Substitutions in a nanobody against an SGNH/GDSL hydrolase

The target is an SGNH/GDSL hydrolase family protein from a Cytophagales bacterium: MIRLRLLLGCWLILNPTIAEPLRVLFVGNSLTYTHDLPGMLTQVAKAYGQEVDTECLCLPNYAVVDHLDFGPLEHKLLNEDWDYVVVQQGPSSQAEGFDLLLEAGEKIQAILASKDTQLVFFMVWPSRLYYHTFDGVVSHYGEAASACGADLVPVGIHWQDYQVEYDSWELYGPDGFHPSVAGSFLSVLCFIQFLWPTQDIRALAYFSYSKWVDKVTFQKIVKVVWEE

The starting nanobody, numbered sequentially along its chain: DVQLQESGGGSVQAGGSLTLSCTASGLIPSITSMGWYRQAPGKERELIATISSDGITFYKDSVQGRFIITRDNTGDNTKSTVTLQMNRLKPEDTAVYYCNTRDEFLFLSTWGQGTRVTVSS

The two are predicted to dock like this:
Amino acid sequence: MIRLRLLLGCWLILNPTIAEPLRVLFVGNSLTYTHDLPGMLTQVAKAYGQEVDTECLCLPNYAVVDHLDFGPLEHKLLNEDWDYVVVQQGPSSQAEGFDLLLEAGEKIQAILASKDTQLVFFMVWPSRLYYHTFDGVVSHYGEAASACGADLVPVGIHWQDYQVEYDSWELYGPDGFHPSVAGSFLSVLCFIQFLWPTQDIRALAYFSYSKWVDKVTFQKIVKVVWEE
Amino acid sequence: DVQLQESGGGSVQAGGSLTLSCTASGLIPSITSMGWYRQAPGKERELIATISSDGITFYKDSVQGRFIITRDNTGDNTKSTVTLQMNRLKPEDTAVYYCNTRDEFLFLSTWGQGTRVTVSS
Repeated sequence: MIRLRLLLGCWLILNPTIAEPLRVLFVGNSLTYTHDLPGMLTQVAKAYGQEVDTECLCLPNYAVVDHLDFGPLEHKLLNEDWDYVVVQQGPSSQAEGFDLLLEAGEKIQAILASKDTQLVFFMVWPSRLYYHTFDGVVSHYGEAASACGADLVPVGIHWQDYQVEYDSWELYGPDGFHPSVAGSFLSVLCFIQFLWPTQDIRALAYFSYSKWVDKVTFQKIVKVVWEE
Repeated sequence: DVQLQESGGGSVQAGGSLTLSCTASGLIPSITSMGWYRQAPGKERELIATISSDGITFYKDSVQGRFIITRDNTGDNTKSTVTLQMNRLKPEDTAVYYCNTRDEFLFLSTWGQGTRVTVSS
């Protein structure tokens, strides 16, 4: 009785590592839902000993503001408890996409004003056809996140670093835009590093990642993602 | 370049029906969504319905159950046609209706010129 009450009290204080899983709402389009990136994040996090629950509010070619105008996004943010809301749309290298990111950031932060939810921008990548626009993708996602005080997961920067380091297009799938499994896996490791900054992403056994990427590809990915 | 052409607007009495059509021409494989907006006199342009290339649809509450969006990508892959069947029209549906599409690779929108719908009581 008293030992149980003290153990429960001390247990909760002494064992915070068994806390509830992080809850992450992904809001995006095919660049998020391809290869089930949110589900992959849950599985990969578990392999690192971390717990995260994910949900995808994802529709083909939606801008973030479309989820506000037509979908349940505002309702979910107000009436459900999320640790993070991660937003993504098309590459947004052009002025129109930038303006949409700015509008979405402002509106979502206003909705979140009374919540403990953190807004996160998922910086994506351009198609191979428009690869020369990559600097615009990086600057517009970075500037939009900064303008509204959101966090940023710079997947696009690591994606670009991968091509520079290895002279390889293997992060792209067959259409030169949507991710390969390796592209989605790289993105997941960027999220792992964001959610758990002290996690050494290189410390993962082969059998834990081999369903997605081979050993050589894993080593290439962690080299460009791991920030010392 | 993608070009959009709307047709099918006009005048109708309350309770009537109209069908709007929008044909996109140009590089269609990069177009994954098409939609209809409207702008009533003195109001902001509002998105009323969308349809993806996979046939996923969404409707604003004010038109749900009365308007039906459909998309035909069959035949020539250089064109895509979207229709908006508008039923049980009300005077408050009076607006200029605009077709819209978004290119996936640059994330740029293309707008039609608009077609006027007038619903008299």

All structures and outcomes here are computed rather than measured, and may not reflect real binding.

Q: The starting design is our baseline. L106W replaces the binder's Leu106, in CDR3, which rests against the target's Gln94 and Tyr130. Is the variant predicted to be a stronger binder or a weaker one?

A: A much weaker one. No reliable bound arrangement emerges, so tryptophan's contacts are unknown. Its broad, rigid rings may not fit where leucine does.

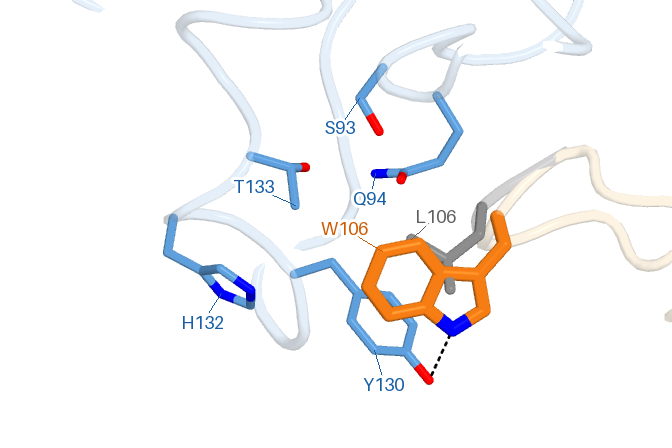
L106W near the target's Ser93, Gln94, Tyr130, His132 and Thr133, with the old side chain gray, the new one orange and target residues blue. Throughout, dashed lines are the polar contacts of just the one model drawn; some don't hold up in repeat predictions, and the text doesn't count them.

Q: S52T changes Ser52 in the binder's CDR2, which only grazes the target's Pro60. Does predicted binding retain, exceed or fall short of the baseline level?

A: It exceeds it. Thr52 settles against Pro60, although the binder's Glu104 loses a hydrogen bond to the target's His178. Threonine's extra methyl group probably supplies a nonpolar surface for the proline ring. S52T joins the baseline.

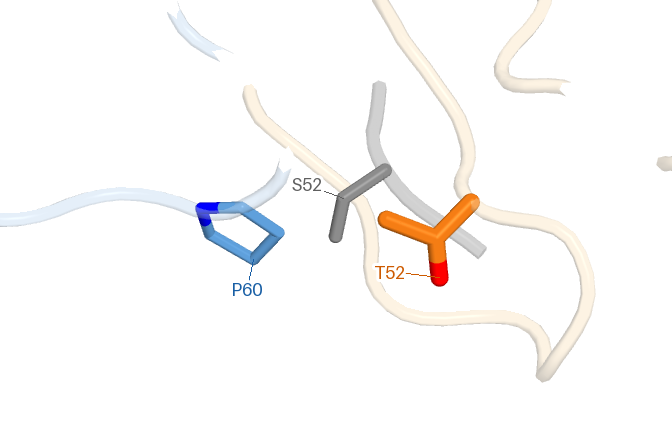
S52T beside the target's Pro60.

Q: D103S alters the binder's Asp103, a CDR3 residue in faint contact with the target's Asn61. Is the variant predicted to bind worse than the baseline?

A: Yes, worse. Serine's contact is equally faint, but the neighbouring binder residue Arg102 stops nestling against Asn61. Aspartate may help shape the loop, since its own target contact explains little.

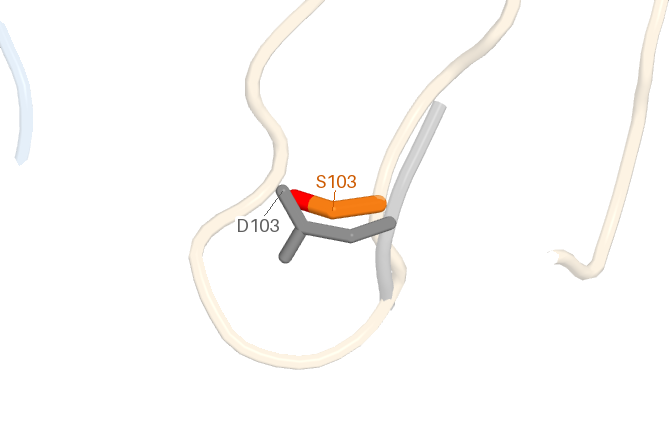
D103S, with no target residue close enough to be drawn.

Q: The binder's Arg102, in CDR3, lies against the target's Asn61, hydrogen-bonds with it through backbone atoms on both sides, and forms a salt bridge with the target's Asp66. How would you characterise predicted binding after R102F?

A: Severely impaired. The nanobody docks differently, and Phe102 touches Asn61 without the hydrogen bonds or salt bridge. An uncharged ring cannot replace arginine's polar interactions, which probably help orient the binder.

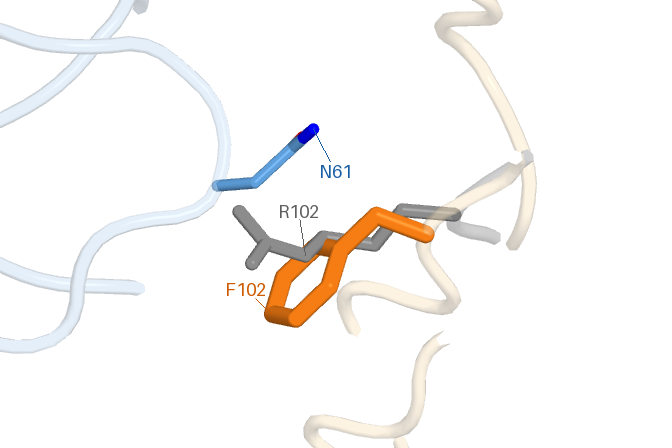
R102F near the target's Asn61, with the old binder laid onto the new pose.

Q: T52A trims the binder's Thr52, which sits against the target's Pro60. Up, down or flat: where does predicted binding go?

A: Down. Alanine hardly reaches Pro60, and a new hydrogen bond from the binder's Glu104 to the target's Ser30 does not compensate. This supports the idea that threonine's bulk is useful.

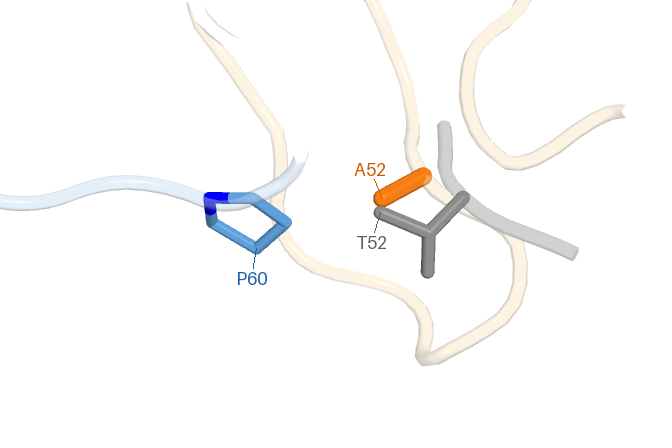
T52A beside the target's Pro60.

Q: L108F replaces the binder's Leu108, in CDR3, which leans on the target's Gln94. Should we expect a stronger binder than the baseline, or a weaker one?

A: A weaker one. Phe108 gives up Gln94 and merely brushes the target's Glu96. Both side chains are hydrophobic, so the likely problem is shape, with a flat ring fitting less well than a branched chain.

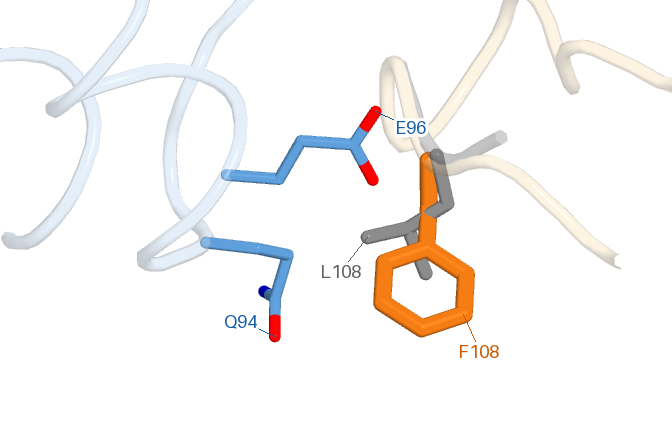
L108F near the target's Gln94 and Glu96.

Q: The binder's Phe107, also in CDR3, fits against the target's Ala63, Gln89 and Gly90. Is F107G predicted to retain, exceed or fall short of the baseline's binding?

A: It falls far short, with no dependable placement on the target. Glycine removes the whole ring and makes the backbone more flexible, so it may both vacate a snug site and loosen the loop.

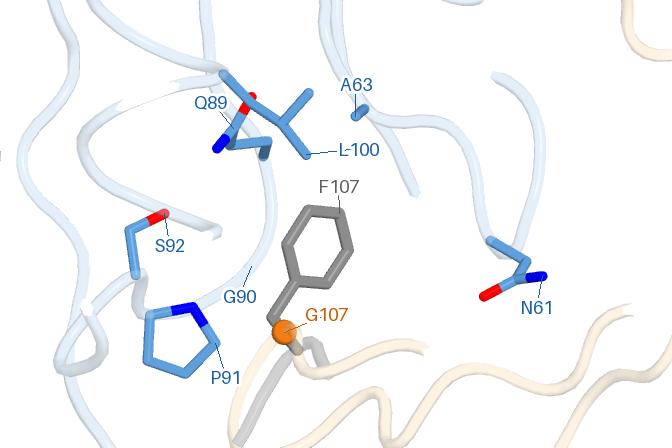
F107G among the target's Asn61, Ala63, Gln89, Gly90 and Pro91.

Q: F107Y adds a hydroxyl to that same ring, lodged against the target's Ala63, Gln89 and Gly90. Is this variant worse than the baseline in predicted binding?

A: Yes, far worse. Tyr107 keeps those contacts, reaches the target's Pro91 and hydrogen-bonds to the backbone of Ala63, while the binder's Ser33 loses its hydrogen bond to the target's Asn61. These changes do not readily explain so large a drop. Accommodating the hydroxyl may shift the binder, and a new hydrogen bond is no guarantee of a gain.

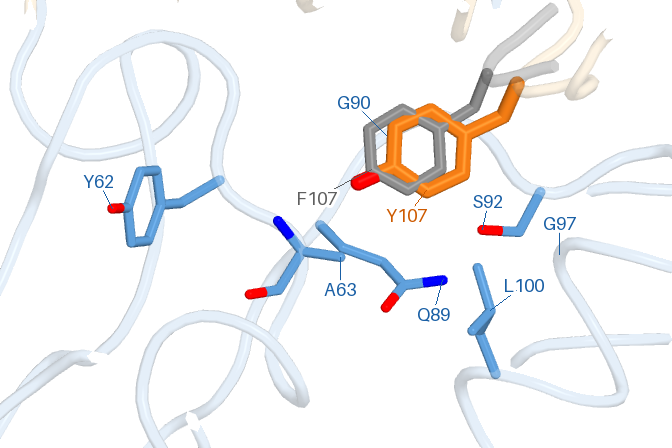
F107Y among the target's Tyr62, Ala63, Gln89 and Gly90.

Q: In the baseline, the binder's Glu104 in CDR3 lightly touches the target's Asn61, Pro91, Phe177 and His178. What is the predicted binding outcome of E104M?

A: Impaired binding. Met104 rests on Phe177, but the other light contacts disappear, and the binder's Arg102 no longer lies snugly against Asn61. This partly polar patch may suit a carboxylate better than a hydrophobic chain.

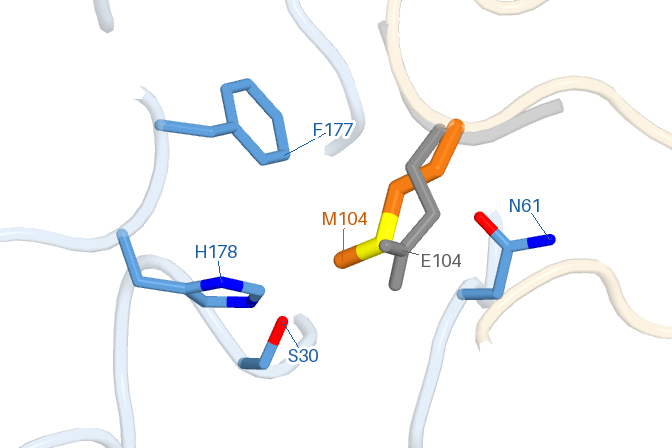
E104M near the target's Ser30, Asn61, Phe177 and His178.

Q: P29V replaces Pro29 in the binder's CDR1, which has no lasting contact with the target. Is predicted binding up, down or flat?

A: Up. Valine makes no lasting contact either, so the interface offers no direct explanation. Releasing proline's backbone constraint may let CDR1 take a more suitable shape. P29V is carried forward alongside S52T.

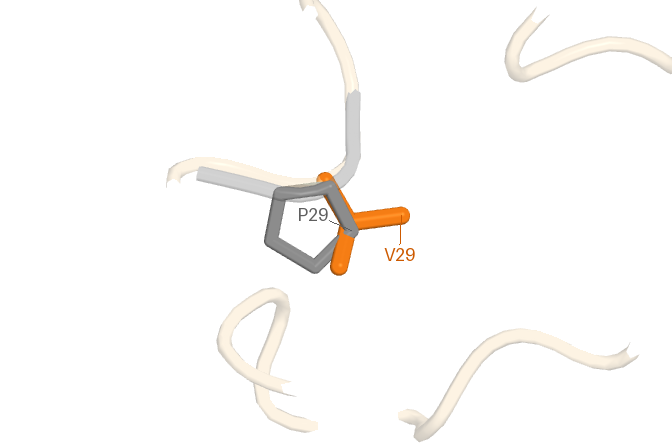
P29V, with no target residue near enough to be drawn.

Q: R102H puts histidine in place of the binder's Arg102, which hydrogen-bonds to the target's Asn61 and pairs with its Asp66. Which better describes the prediction against the updated baseline: stronger binding or weaker?

A: Much weaker, and the model finds no convincing way to dock the variant. Histidine is shorter and mostly uncharged at neutral pH, so it probably cannot sustain the salt bridge.

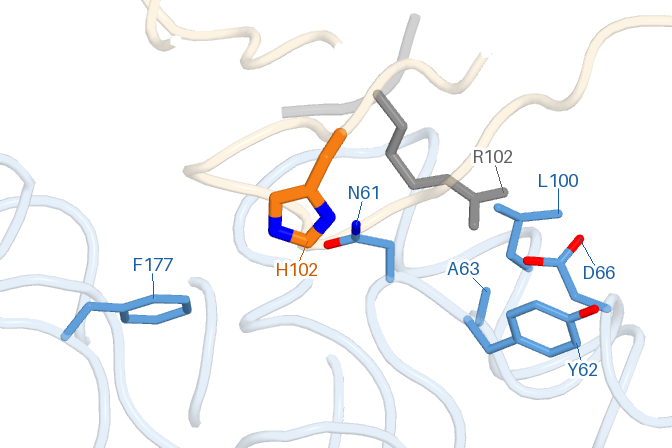
R102H near the target's Asn61, Tyr62, Ala63 and Asp66.

Q: The binder's Ser33, in CDR1, touches and hydrogen-bonds to the target's Asn61. Does S33Y retain, exceed or fall short of the baseline's predicted binding?

A: It falls short. Tyr33 lies against the target's Tyr62 instead. The binder's Thr50 gains a hydrogen bond to Tyr62, and its Thr50 and Phe58 meet the target's Phe70. However, the binder's Tyr37 leaves Phe70 and its Arg102 loses its close fit with Asn61. The large ring seems to rearrange the interface at the expense of the Asn61 contacts.

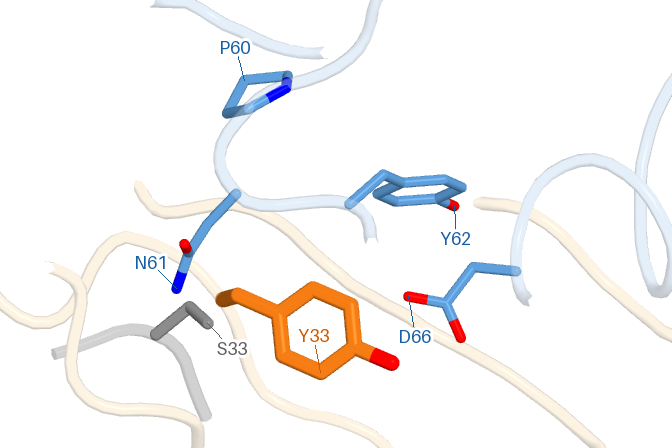
S33Y near the target's Pro60, Asn61, Tyr62 and Asp66.

Q: S109F replaces the binder's Ser109, in CDR3, whose backbone and side chain both hydrogen-bond to the target's Glu96. Is the variant expected to bind worse than the baseline?

A: Yes, much worse. Phe109 contacts the target's Leu100, but the bonds to Glu96 vanish. The binder's Tyr37 and Arg102 also lose their close fits with the target's Phe70 and Asn61, respectively. A hydrophobic contact is apparently a poor trade for satisfying the glutamate.

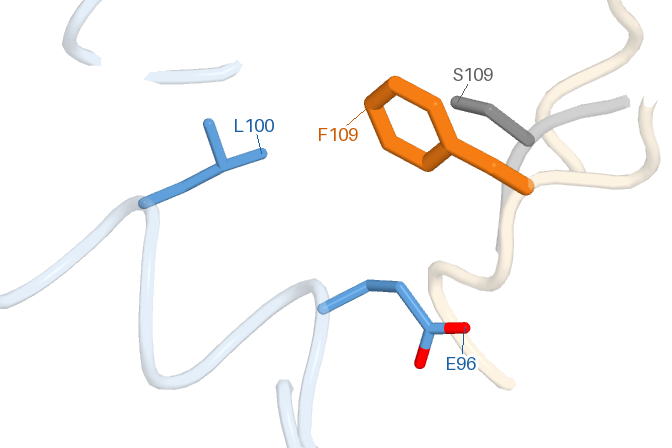
S109F near the target's Glu96 and Leu100.

Q: S33G removes the side chain of the binder's Ser33, which touches and hydrogen-bonds to the target's Asn61. How would you describe the predicted effect on binding?

A: Binding is impaired. Glycine only skims Asn61. The binder's Ser53 picks up hydrogen bonds to Asn61 and its Ile56 meets the target's Leu59, but its Arg102 loses hydrogen bonds to Asn61 and its Tyr37 parts from the target's Phe70. With both larger and smaller replacements faring worse, serine's compact hydroxyl seems well matched here.

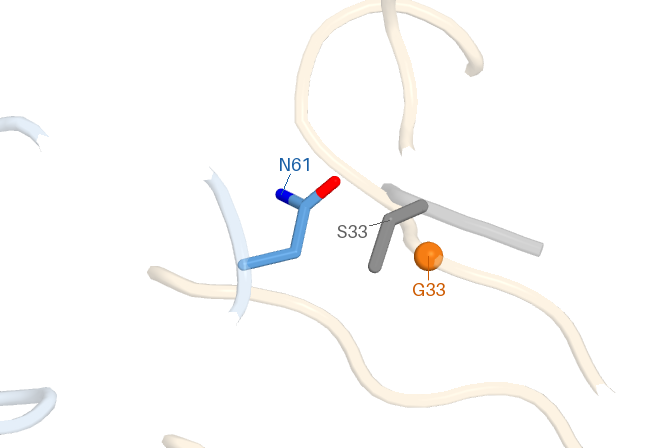
S33G beside the target's Asn61.

Q: T52G strips the side chain from the binder's Thr52, which rests on the target's Pro60. Up, down or flat for predicted binding?

A: Sharply down. Gly52 scarcely meets Pro60. Serine and alanine also made little contact there, so glycine's larger drop compared with alanine may reflect added flexibility in CDR2.

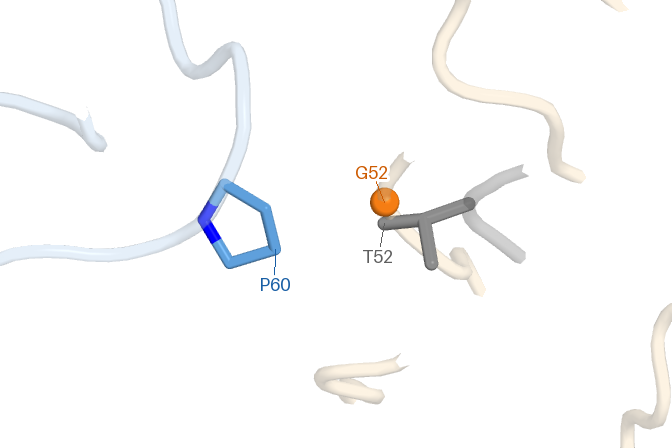
T52G beside the target's Pro60.

Q: R102Q offers glutamine in place of the binder's Arg102, the partner of the target's Asn61 and Asp66. Is the modelled variant a stronger or a weaker binder than the baseline?

A: A far weaker one, without a trustworthy bound structure. Glutamine can form hydrogen bonds but lacks arginine's reach and positive charge. Phenylalanine and histidine fall short on those points too, which suggests that the salt bridge matters.

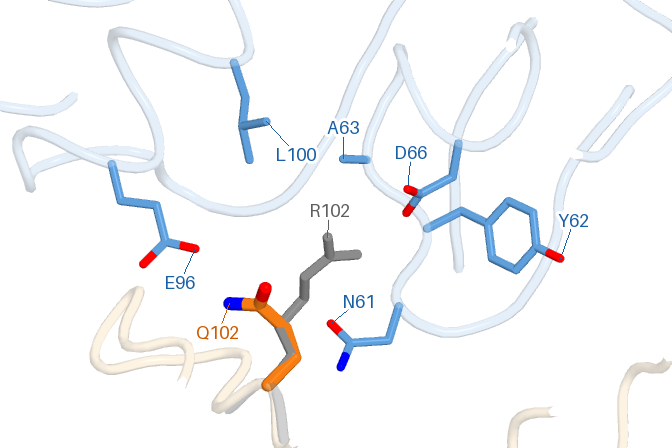
R102Q near the target's Asn61, Tyr62, Ala63 and Asp66, with the variant laid onto the earlier design's pose.

The best design overall carries P29V and S52T. It has a confidently modelled interface and is predicted to bind far better than the starting nanobody.

Its sequence is: DVQLQESGGGSVQAGGSLTLSCTASGLIVSITSMGWYRQAPGKERELIATITSDGITFYKDSVQGRFIITRDNTGDNTKSTVTLQMNRLKPEDTAVYYCNTRDEFLFLSTWGQGTRVTVSS

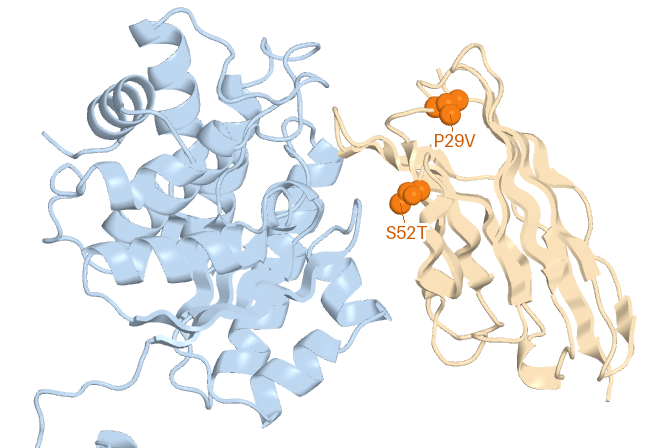
The whole final complex, with the target pale blue, the binder pale orange and the side chains that differ from the start as orange spheres.

What does this target want from a binder? The predictions favor a polar core: long, positively charged Arg102 for the target's Asn61 and Asp66, and small, hydroxyl-bearing Ser33 and Ser109 for its Asn61 and Glu96. Around these they favor closely fitted hydrophobic side chains, with Phe107 against the target's Ala63, Gln89 and Gly90, Leu106 against Gln94 and Tyr130, and Leu108 against Gln94. Threonine is the best residue tried at binder position 52, facing the target's Pro60. Valine at 29 and the acidic residues at 103 and 104 are also preferred, perhaps for indirect reasons.

Other contacts go untested: the binder's Phe105 with the target's Ser127, Leu129, Tyr130 and Phe177, its Phe58 with Leu59 and Pro60, and its framework residues Tyr37 and Leu47 with Phe70. Among the substitutions tried, the predictions argue against giving up Arg102, putting larger aromatic side chains at binder positions 33 or 106 to 109, and cutting positions 33, 52 or 107 down to glycine.